Client: The target is an acylphosphatase-like domain-containing protein from Rhodobacterales, possibly one domain of it. The binder is a small helical protein.
Target sequence: MQMAASEATEHFRITGDVGAAGFAAWITRHARKLGLRGAVLAQDAGQIDVIASGPPDLLDALSLGCSLGPQEVWVEKIERTPATALRVNDFSSMPA
Starting binder sequence: QSFALELLDAFEDFLEDNDDSSEPGSFDRLIKIIREYYDFVIDFRPKSGSSEEISELLELIQEIMKALKNGDFPSAKTIAQEFLRELKKAINAQ

A model of the two together, with the target as the first chain:
Amino acid sequence: MQMAASEATEHFRITGDVGAAGFAAWITRHARKLGLRGAVLAQDAGQIDVIASGPPDLLDALSLGCSLGPQEVWVEKIERTPATALRVNDFSSMPA
Amino acid sequence: QSFALELLDAFEDFLEDNDDSSEPGSFDRLIKIIREYYDFVIDFRPKSGSSEEISELLELIQEIMKALKNGDFPSAKTIAQEFLRELKKAINAQ
Repeated sequence: MQMAASEATEHFRITGDVGAAGFAAWITRHARKLGLRGAVLAQDAGQIDVIASGPPDLLDALSLGCSLGPQEVWVEKIERTPATALRVNDFSSMPA
Repeated sequence: QSFALELLDAFEDFLEDNDDSSEPGSFDRLIKIIREYYDFVIDFRPKSGSSEEISELLELIQEIMKALKNGDFPSAKTIAQEFLRELKKAINAQ
């Protein structure tokens, strides 16, 4: 089935105090609830990278969720740039 | 509803602490409650009859957080009150 014209793919570069082990799972849970495709690609103490594909309004919702994060995380900035979609049918976590 | 009172109480507690000294616990409690409302809106999305409704609710949460990060706490509380009114409308439209 071809993708709808309203689907977009973005890379989220999330910076701050973001190394907590539960953050990738938190992002993954919310992306799945939103029906987005993609993955958490990498994480270290200061940065986590996400690729997400879906309707732009739902990408906005995921970005808001990332900015909130779980209690152990403090997000300073999220940089969103256009990106190439991953060849996946769901959303997964690939912690470093 | 009791959820609405918890958010507004958390704002009042946070604002009172900032008069004399900051207590990290009151800000953390405020953020925790806002996070819980975000989770609720996400879980409510499949039940809603309107994508505009959900987008508006999420936009209001975003504006609350923007105001908090800018230190504009009275605006954050005012926006939270608007969010609660719109959330009640969305739930009652079911």
How does the starting design sit?

Consultant: The binder lays its helices 2 and 3 against the target. On helix 2, Tyr38 is the broadest contact: it packs on target residues Trp26, His30, Leu64, Gly65 and Leu68, and its side chain hydrogen-bonds to the backbone of Ala61 and Gly65. Nearby, binder Phe27 packs on target Trp74, Arg35 reaches Trp26, Gly69 and Pro70, Asp39 hydrogen-bonds to His30, Ile42 packs on Lys33 and Leu34, Asp43 forms a salt bridge with Lys33, and Arg45 lies on Leu58. From helix 3, binder Leu58, Ile61 and Gln62 cover target Leu64, Leu58 also touches Ala61, and Met65 packs on Leu68. Nobody has measured binding here; the structures and every effect we discuss come from a structure prediction model.

Client: The starting design is the template, then. What does proline in place of Ser50 do to the strength of the complex?

Consultant: It weakens it, by a large predicted margin, so the template stays as it is. Ser50 sits in the loop before helix 3 and has no steady contact with the target, so no lost contact explains the result. Proline restricts the backbone, which may disturb how the neighbouring helices are held.

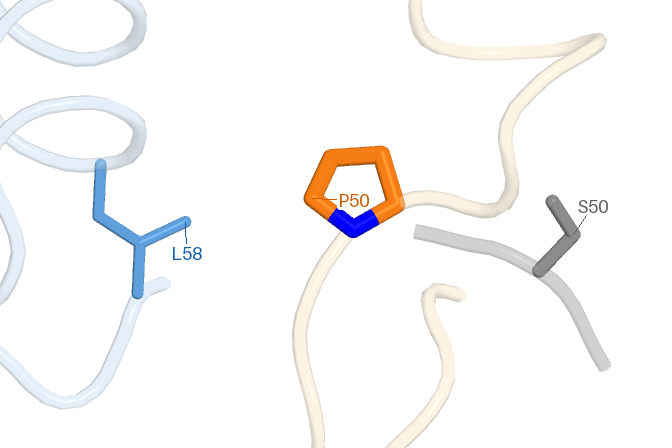
Proline in place of Ser50, near target Leu58, with the old side chain in gray, the new one in orange and the target's residues in blue. These views use one predicted model apiece and draw its polar contacts as dashes; the text follows the consensus of the predictions, so the two can differ.

Client: What does the double mutation, arginine in place of Tyr38 and lysine in place of Arg45, do to binding?

Consultant: It weakens binding severely in the prediction, and the template is unchanged. The model no longer settles on one way of docking. Tyr38 had filled the space between Trp26, His30, Leu64 and Leu68, while Arg45 lay on Leu58. Arginine brings a charge to a largely nonpolar patch, which plausibly hurts, but the two mutations come together and the loss can't be assigned to either.

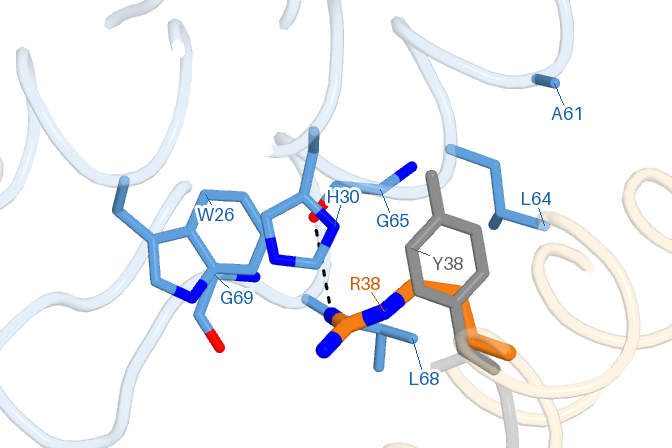
Arginine in place of Tyr38, with target residues Trp26, His30, Ala61, Leu64, Gly65, Leu68 and Gly69.

Client: Does the variant with phenylalanine in place of Arg45 lose or gain affinity relative to the template?

Consultant: It loses affinity, with a large predicted drop, and Arg45 stays. The arginine packs on target Leu58, and with phenylalanine the predicted docking becomes uncertain. Phenylalanine is nonpolar and could in principle cover a leucine too, so that contact alone doesn't explain the loss. The missing positive charge may matter.

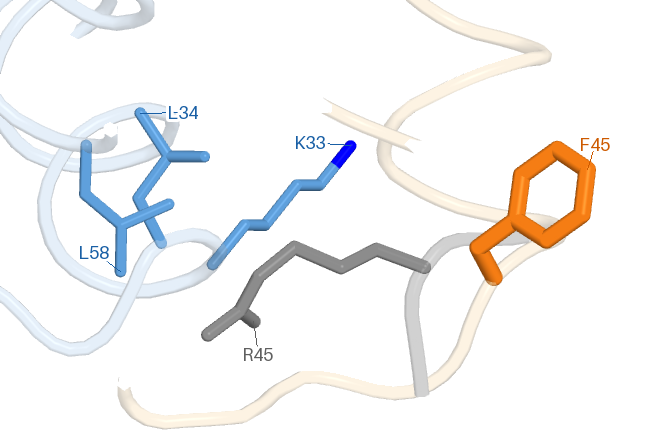
Phenylalanine in place of Arg45, with target residues Lys33, Leu34 and Leu58.

Client: Would tryptophan in place of Phe27, together with tyrosine in place of Ile34, tighten or loosen the grip on the target?

Consultant: Loosen it, and by a lot, the model predicts; neither mutation is kept. Phe27 packs on target Trp74, and Ile34 only grazes Leu68. Both replacements are bulkier, so crowding is a reasonable suspicion, but the pair doesn't show which one is at fault, and the variant has no dependable pose to inspect.

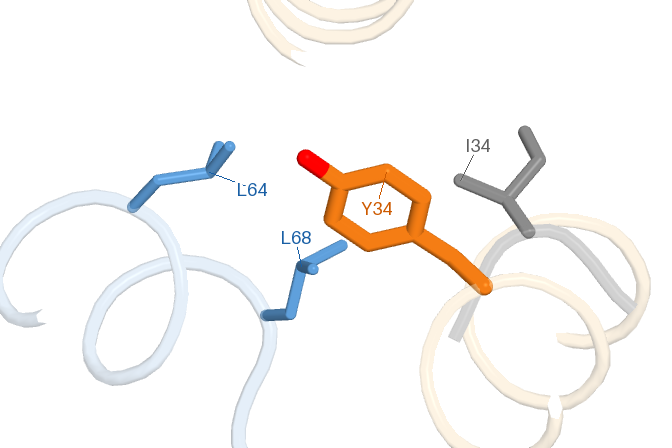
Tyrosine in place of Ile34, with target residues Leu64 and Leu68.

Client: What does tryptophan in place of Asp43 do to the strength of the complex?

Consultant: It weakens it, again with a large predicted loss, and the template keeps Asp43. That aspartate forms a salt bridge with target Lys33. Tryptophan has no negative charge to offer the lysine, which probably accounts for at least part of the damage. The model can't place the variant reliably.

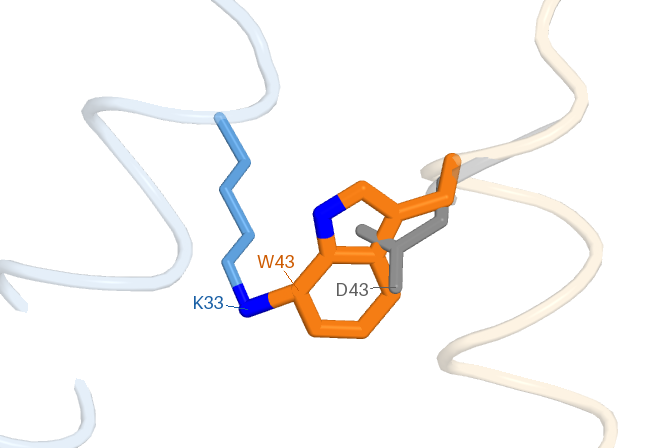
Tryptophan in place of Asp43, with target residue Lys33.

Client: What does methionine in place of Tyr38 do to binding?

Consultant: It weakens binding heavily, by prediction, so Tyr38 remains. This step tests the position alone. Methionine is nonpolar and suits leucines, yet it has neither the aromatic ring nor the hydroxyl. The tyrosine uses its side chain both to pack on Trp26, His30, Leu64, Gly65 and Leu68 and to hydrogen-bond to the backbone of Ala61 and Gly65. Losing that combination likely explains why the pose falls apart.

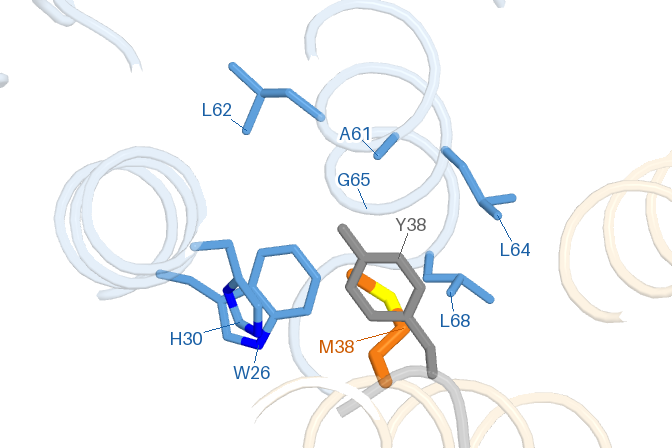
Methionine in place of Tyr38, with target residues Trp26, His30, Ala61, Leu62, Leu64, Gly65 and Leu68.

Client: Does the variant with valine in place of Ile42 lose or gain affinity relative to the template?

Consultant: It loses affinity, and the predicted loss is large for so small a change. The template is unchanged. Ile42 packs on target Lys33 and Leu34. Valine is just as nonpolar but shorter, so it may not fill the same space. Even so, the contacts don't fully explain why the whole pose becomes uncertain.

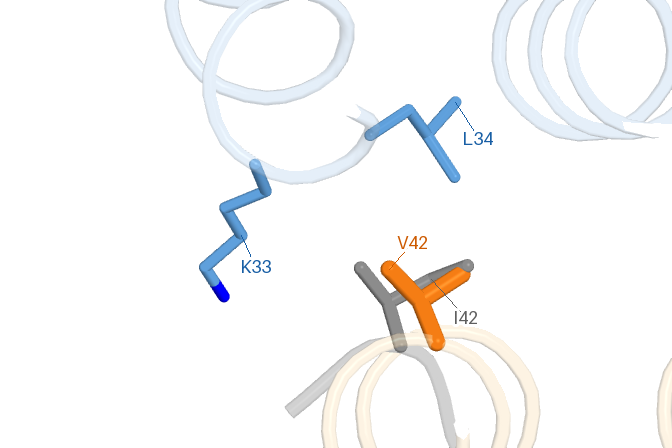
Valine in place of Ile42, with target residues Lys33 and Leu34.

Client: Would methionine in place of Ile31 tighten or loosen the grip on the target?

Consultant: Tighten it, the model predicts, and plainly so. Methionine is carried forward into a new template. Ile31, on helix 2, has no steady contact with the target; Met31 makes a light one with Leu68. A longer, flexible nonpolar side chain can reach further towards a leucine, though so faint a touch may not be the whole story.

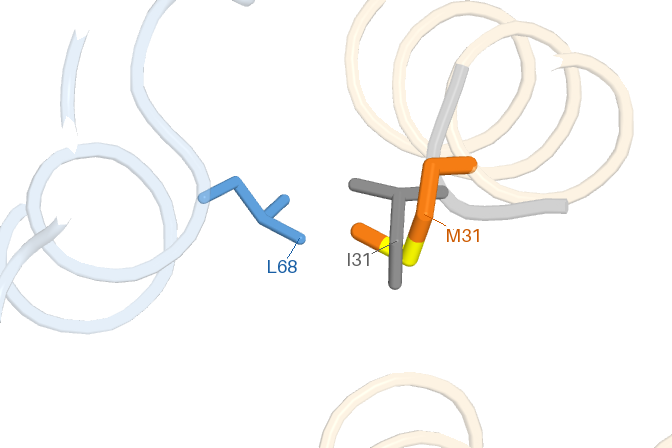
Methionine in place of Ile31, with target residue Leu68.

Client: With Met31 in the template, what does threonine in place of Leu7 plus aspartate in place of Gln62 do to the strength of the complex?

Consultant: It strengthens it, a plain predicted gain, and both mutations join Met31 in the template. Position 7, on helix 1, touches nothing on the target before or after. Asp62 still packs on Leu64, as Gln62 did. The new contacts are elsewhere: Ile34 now packs on Leu68, Met65 on Ser67, and the side chain of Lys69 hydrogen-bonds to the backbone of Ser67. The contacts don't show how the mutations bring this about, or which one matters.

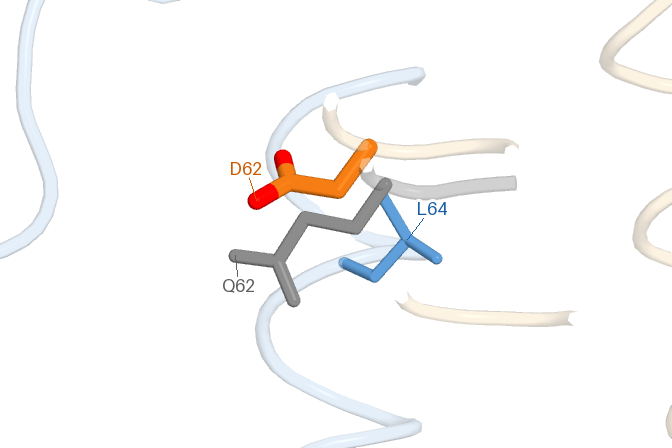
Aspartate in place of Gln62, with target residue Leu64.

Client: What does leucine in place of Lys69 do to binding?

Consultant: It weakens binding by a large predicted margin, and Lys69 stays. In the current template that lysine packs on target Trp74, and its side chain hydrogen-bonds to the backbone of Ser67 and Val75. Leucine can't form those hydrogen bonds and keeps only a slight touch on Trp74. Arg35 also loses Trp26 and Met65 loses Ser67, while Asp43 gains packing on Lys33. The lost polar contacts are the likeliest cause.

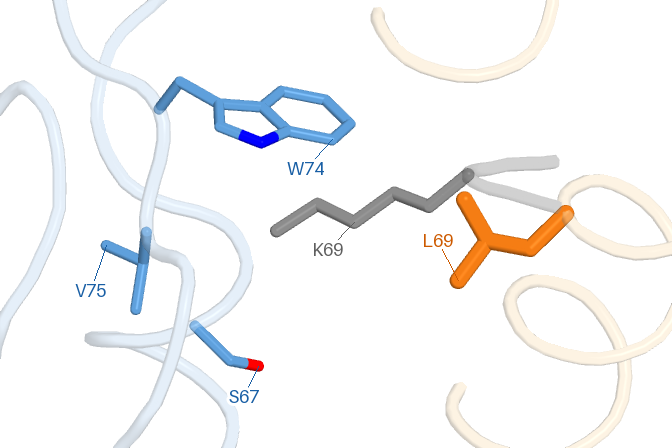
Leucine in place of Lys69, with target residues Ser67, Trp74 and Val75.

Client: Does the variant with leucine in place of Arg35 and isoleucine in place of Asp62 lose or gain affinity relative to the template?

Consultant: It loses affinity, with a large predicted drop, and neither mutation is kept. Arg35 packs on target Trp26, and its side chain hydrogen-bonds to the backbone of Gly69; leucine can't make that bond. Asp62 packs on Leu64, where isoleucine might be expected to fit. The arginine looks the more costly loss, but the pair leaves that unproven.

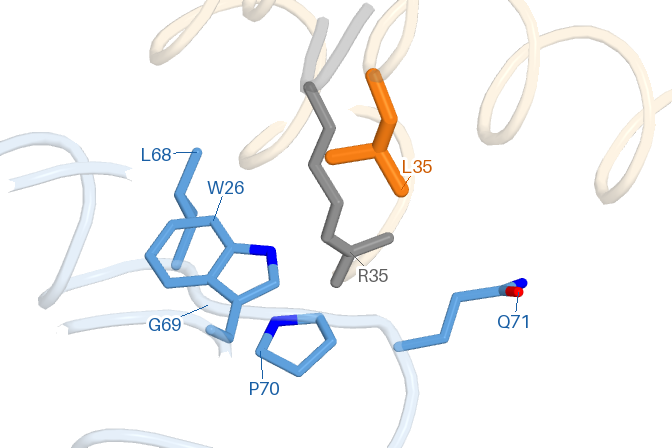
Leucine in place of Arg35, with target residues Trp26, Leu68, Gly69, Pro70 and Gln71.

Client: Would valine in place of Phe27, with threonine in place of Ser75, tighten or loosen the grip on the target?

Consultant: Loosen it: the predicted loss is plain, though the model still finds a pose. The template stands. Val27 loses Phe27's packing on target Trp74, probably because it is smaller and has no ring. Met31 picks up Trp74 instead, but Ile34 lets go of Leu68, Arg35 of Trp26 and Met65 of Ser67. Position 75 touches nothing on the target either way, though its share can't be excluded.

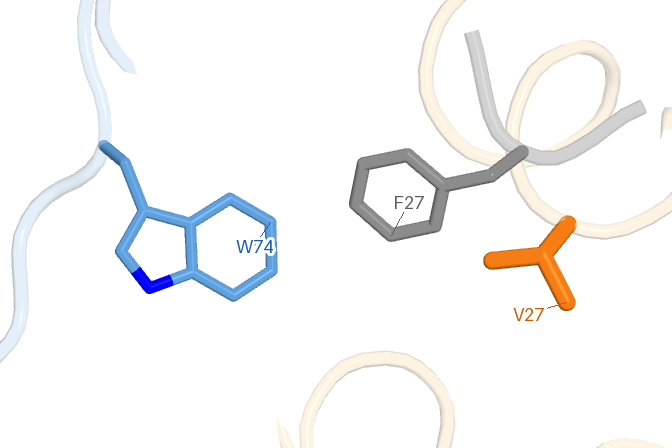
Valine in place of Phe27, with target residue Trp74.

Client: What does arginine in place of the binder's Leu58 do to the strength of the complex?

Consultant: It weakens it greatly, according to the prediction, and the leucine stays. Binder Leu58, on helix 3, packs on target Ala61 and Leu64. Arginine puts a charge against those nonpolar side chains, a likely reason the docking is no longer defined.

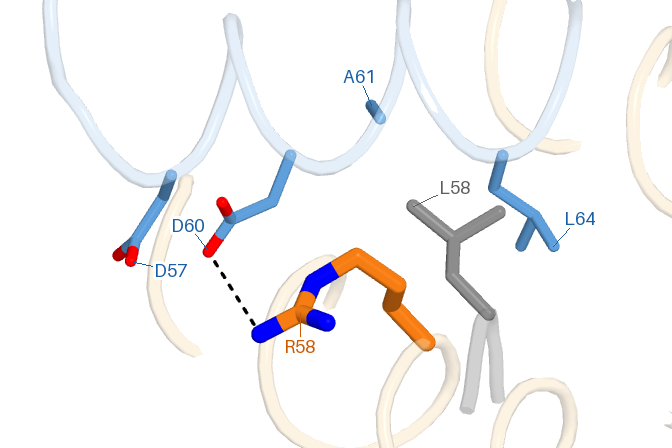
Arginine in place of binder Leu58, with target residues Asp57, Asp60, Ala61 and Leu64.

Client: What does lysine in place of Asp28 do to binding?

Consultant: Nothing notable; predicted binding holds steady, and the template keeps Asp28. The aspartate only brushes target Gln71, and Lys28 has no steady contact at all. Met65 gains packing on Leu64, without a visible benefit. With so little contact at stake, even a reversal of charge appears to be tolerated.

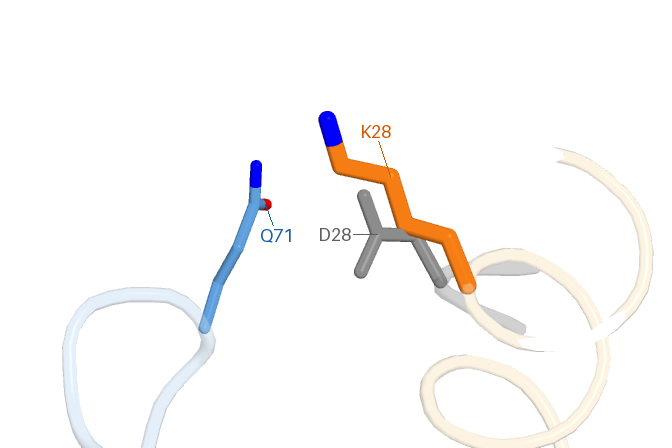
Lysine in place of Asp28, with target residue Gln71.

Client: Does the variant with alanine in place of Ser51 and asparagine in place of the binder's Leu58 lose or gain affinity relative to the template?

Consultant: It loses affinity, and the predicted loss is large; both mutations are dropped. Ser51 has only a marginal contact with target Asp57, whereas binder Leu58 packs on Ala61 and Leu64. Polar asparagine suits that nonpolar spot poorly, so it is the likelier culprit, though the step doesn't separate the two.

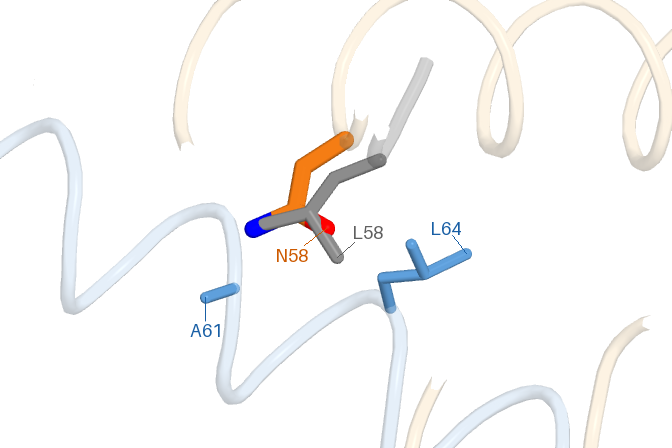
Asparagine in place of binder Leu58, with target residues Ala61 and Leu64.

Client: Would tryptophan in place of Arg35, along with valine in place of the binder's Leu58, tighten or loosen the grip on the target?

Consultant: Loosen it, by a large predicted margin, and the template is unchanged. Tryptophan gives up the positive charge of Arg35, which packs on Trp26 and bonds to the backbone of Gly69. Valine stays nonpolar but is shorter than the leucine that covers Ala61 and Leu64. Either change could hurt, and no trustworthy pose remains to tell them apart.

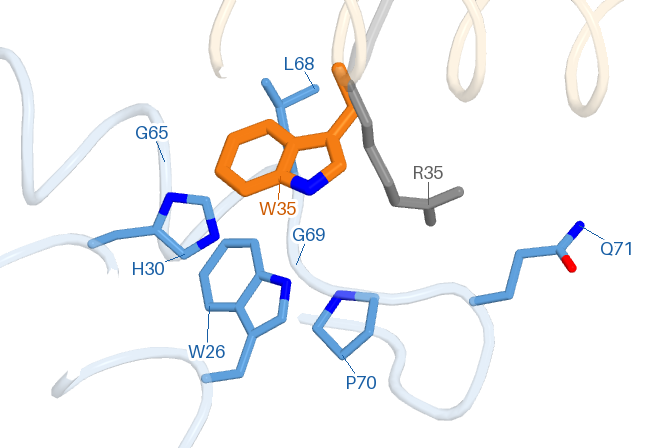
Tryptophan in place of Arg35, with target residues Trp26, His30, Gly65, Leu68, Gly69, Pro70 and Gln71.

Client: Which design stands as the best overall?

Consultant: The template with Met31, Thr7 and Asp62, which is predicted to bind far better than the starting design.
Best binder sequence: QSFALETLDAFEDFLEDNDDSSEPGSFDRLMKIIREYYDFVIDFRPKSGSSEEISELLELIDEIMKALKNGDFPSAKTIAQEFLRELKKAINAQ

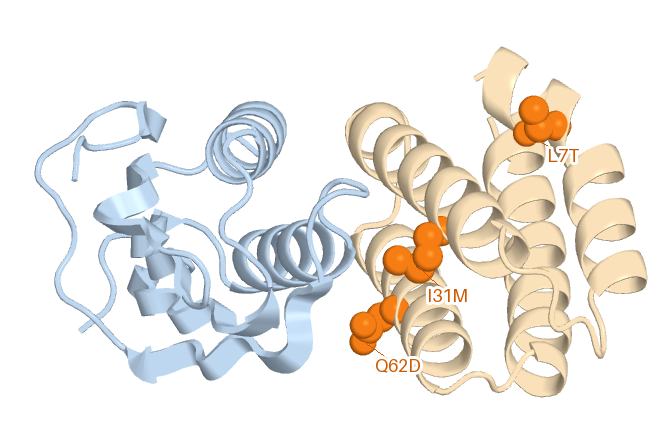
The whole final complex, with the target in pale blue, the binder in pale orange and the side chains that differ from the start as orange spheres.

Client: So what does this target want from a binder?

Consultant: The predictions favor a nonpolar core with polar contacts around it. At the centre, Tyr38 needs both its ring and its hydroxyl; neither arginine nor methionine serves, although arginine was tried only alongside another mutation. Binder Leu58 should stay a leucine against Ala61 and Leu64: arginine fails alone, and asparagine and valine fail in pairs. Ile42 should keep its full size over Lys33 and Leu34. Phe27 suits Trp74 better than valine or tryptophan seem to, with the doubt that both came in pairs.

Around that core, charge matters. An acid at position 43 answers target Lys33. Lys69 reaches the backbone of Ser67 and Val75, and Arg35 that of Gly69, though Arg35 was never tested alone. Arg45 is best kept over Leu58, for reasons the contacts leave open. Methionine at position 31 is favored, as is the pairing of Thr7 with Asp62, whose separate shares are unknown. Position 28 looks free to vary. What to avoid is charge against Ala61 and Leu64, nonpolar replacements for Asp43 or Lys69, and proline at position 50, which does harm without touching the target.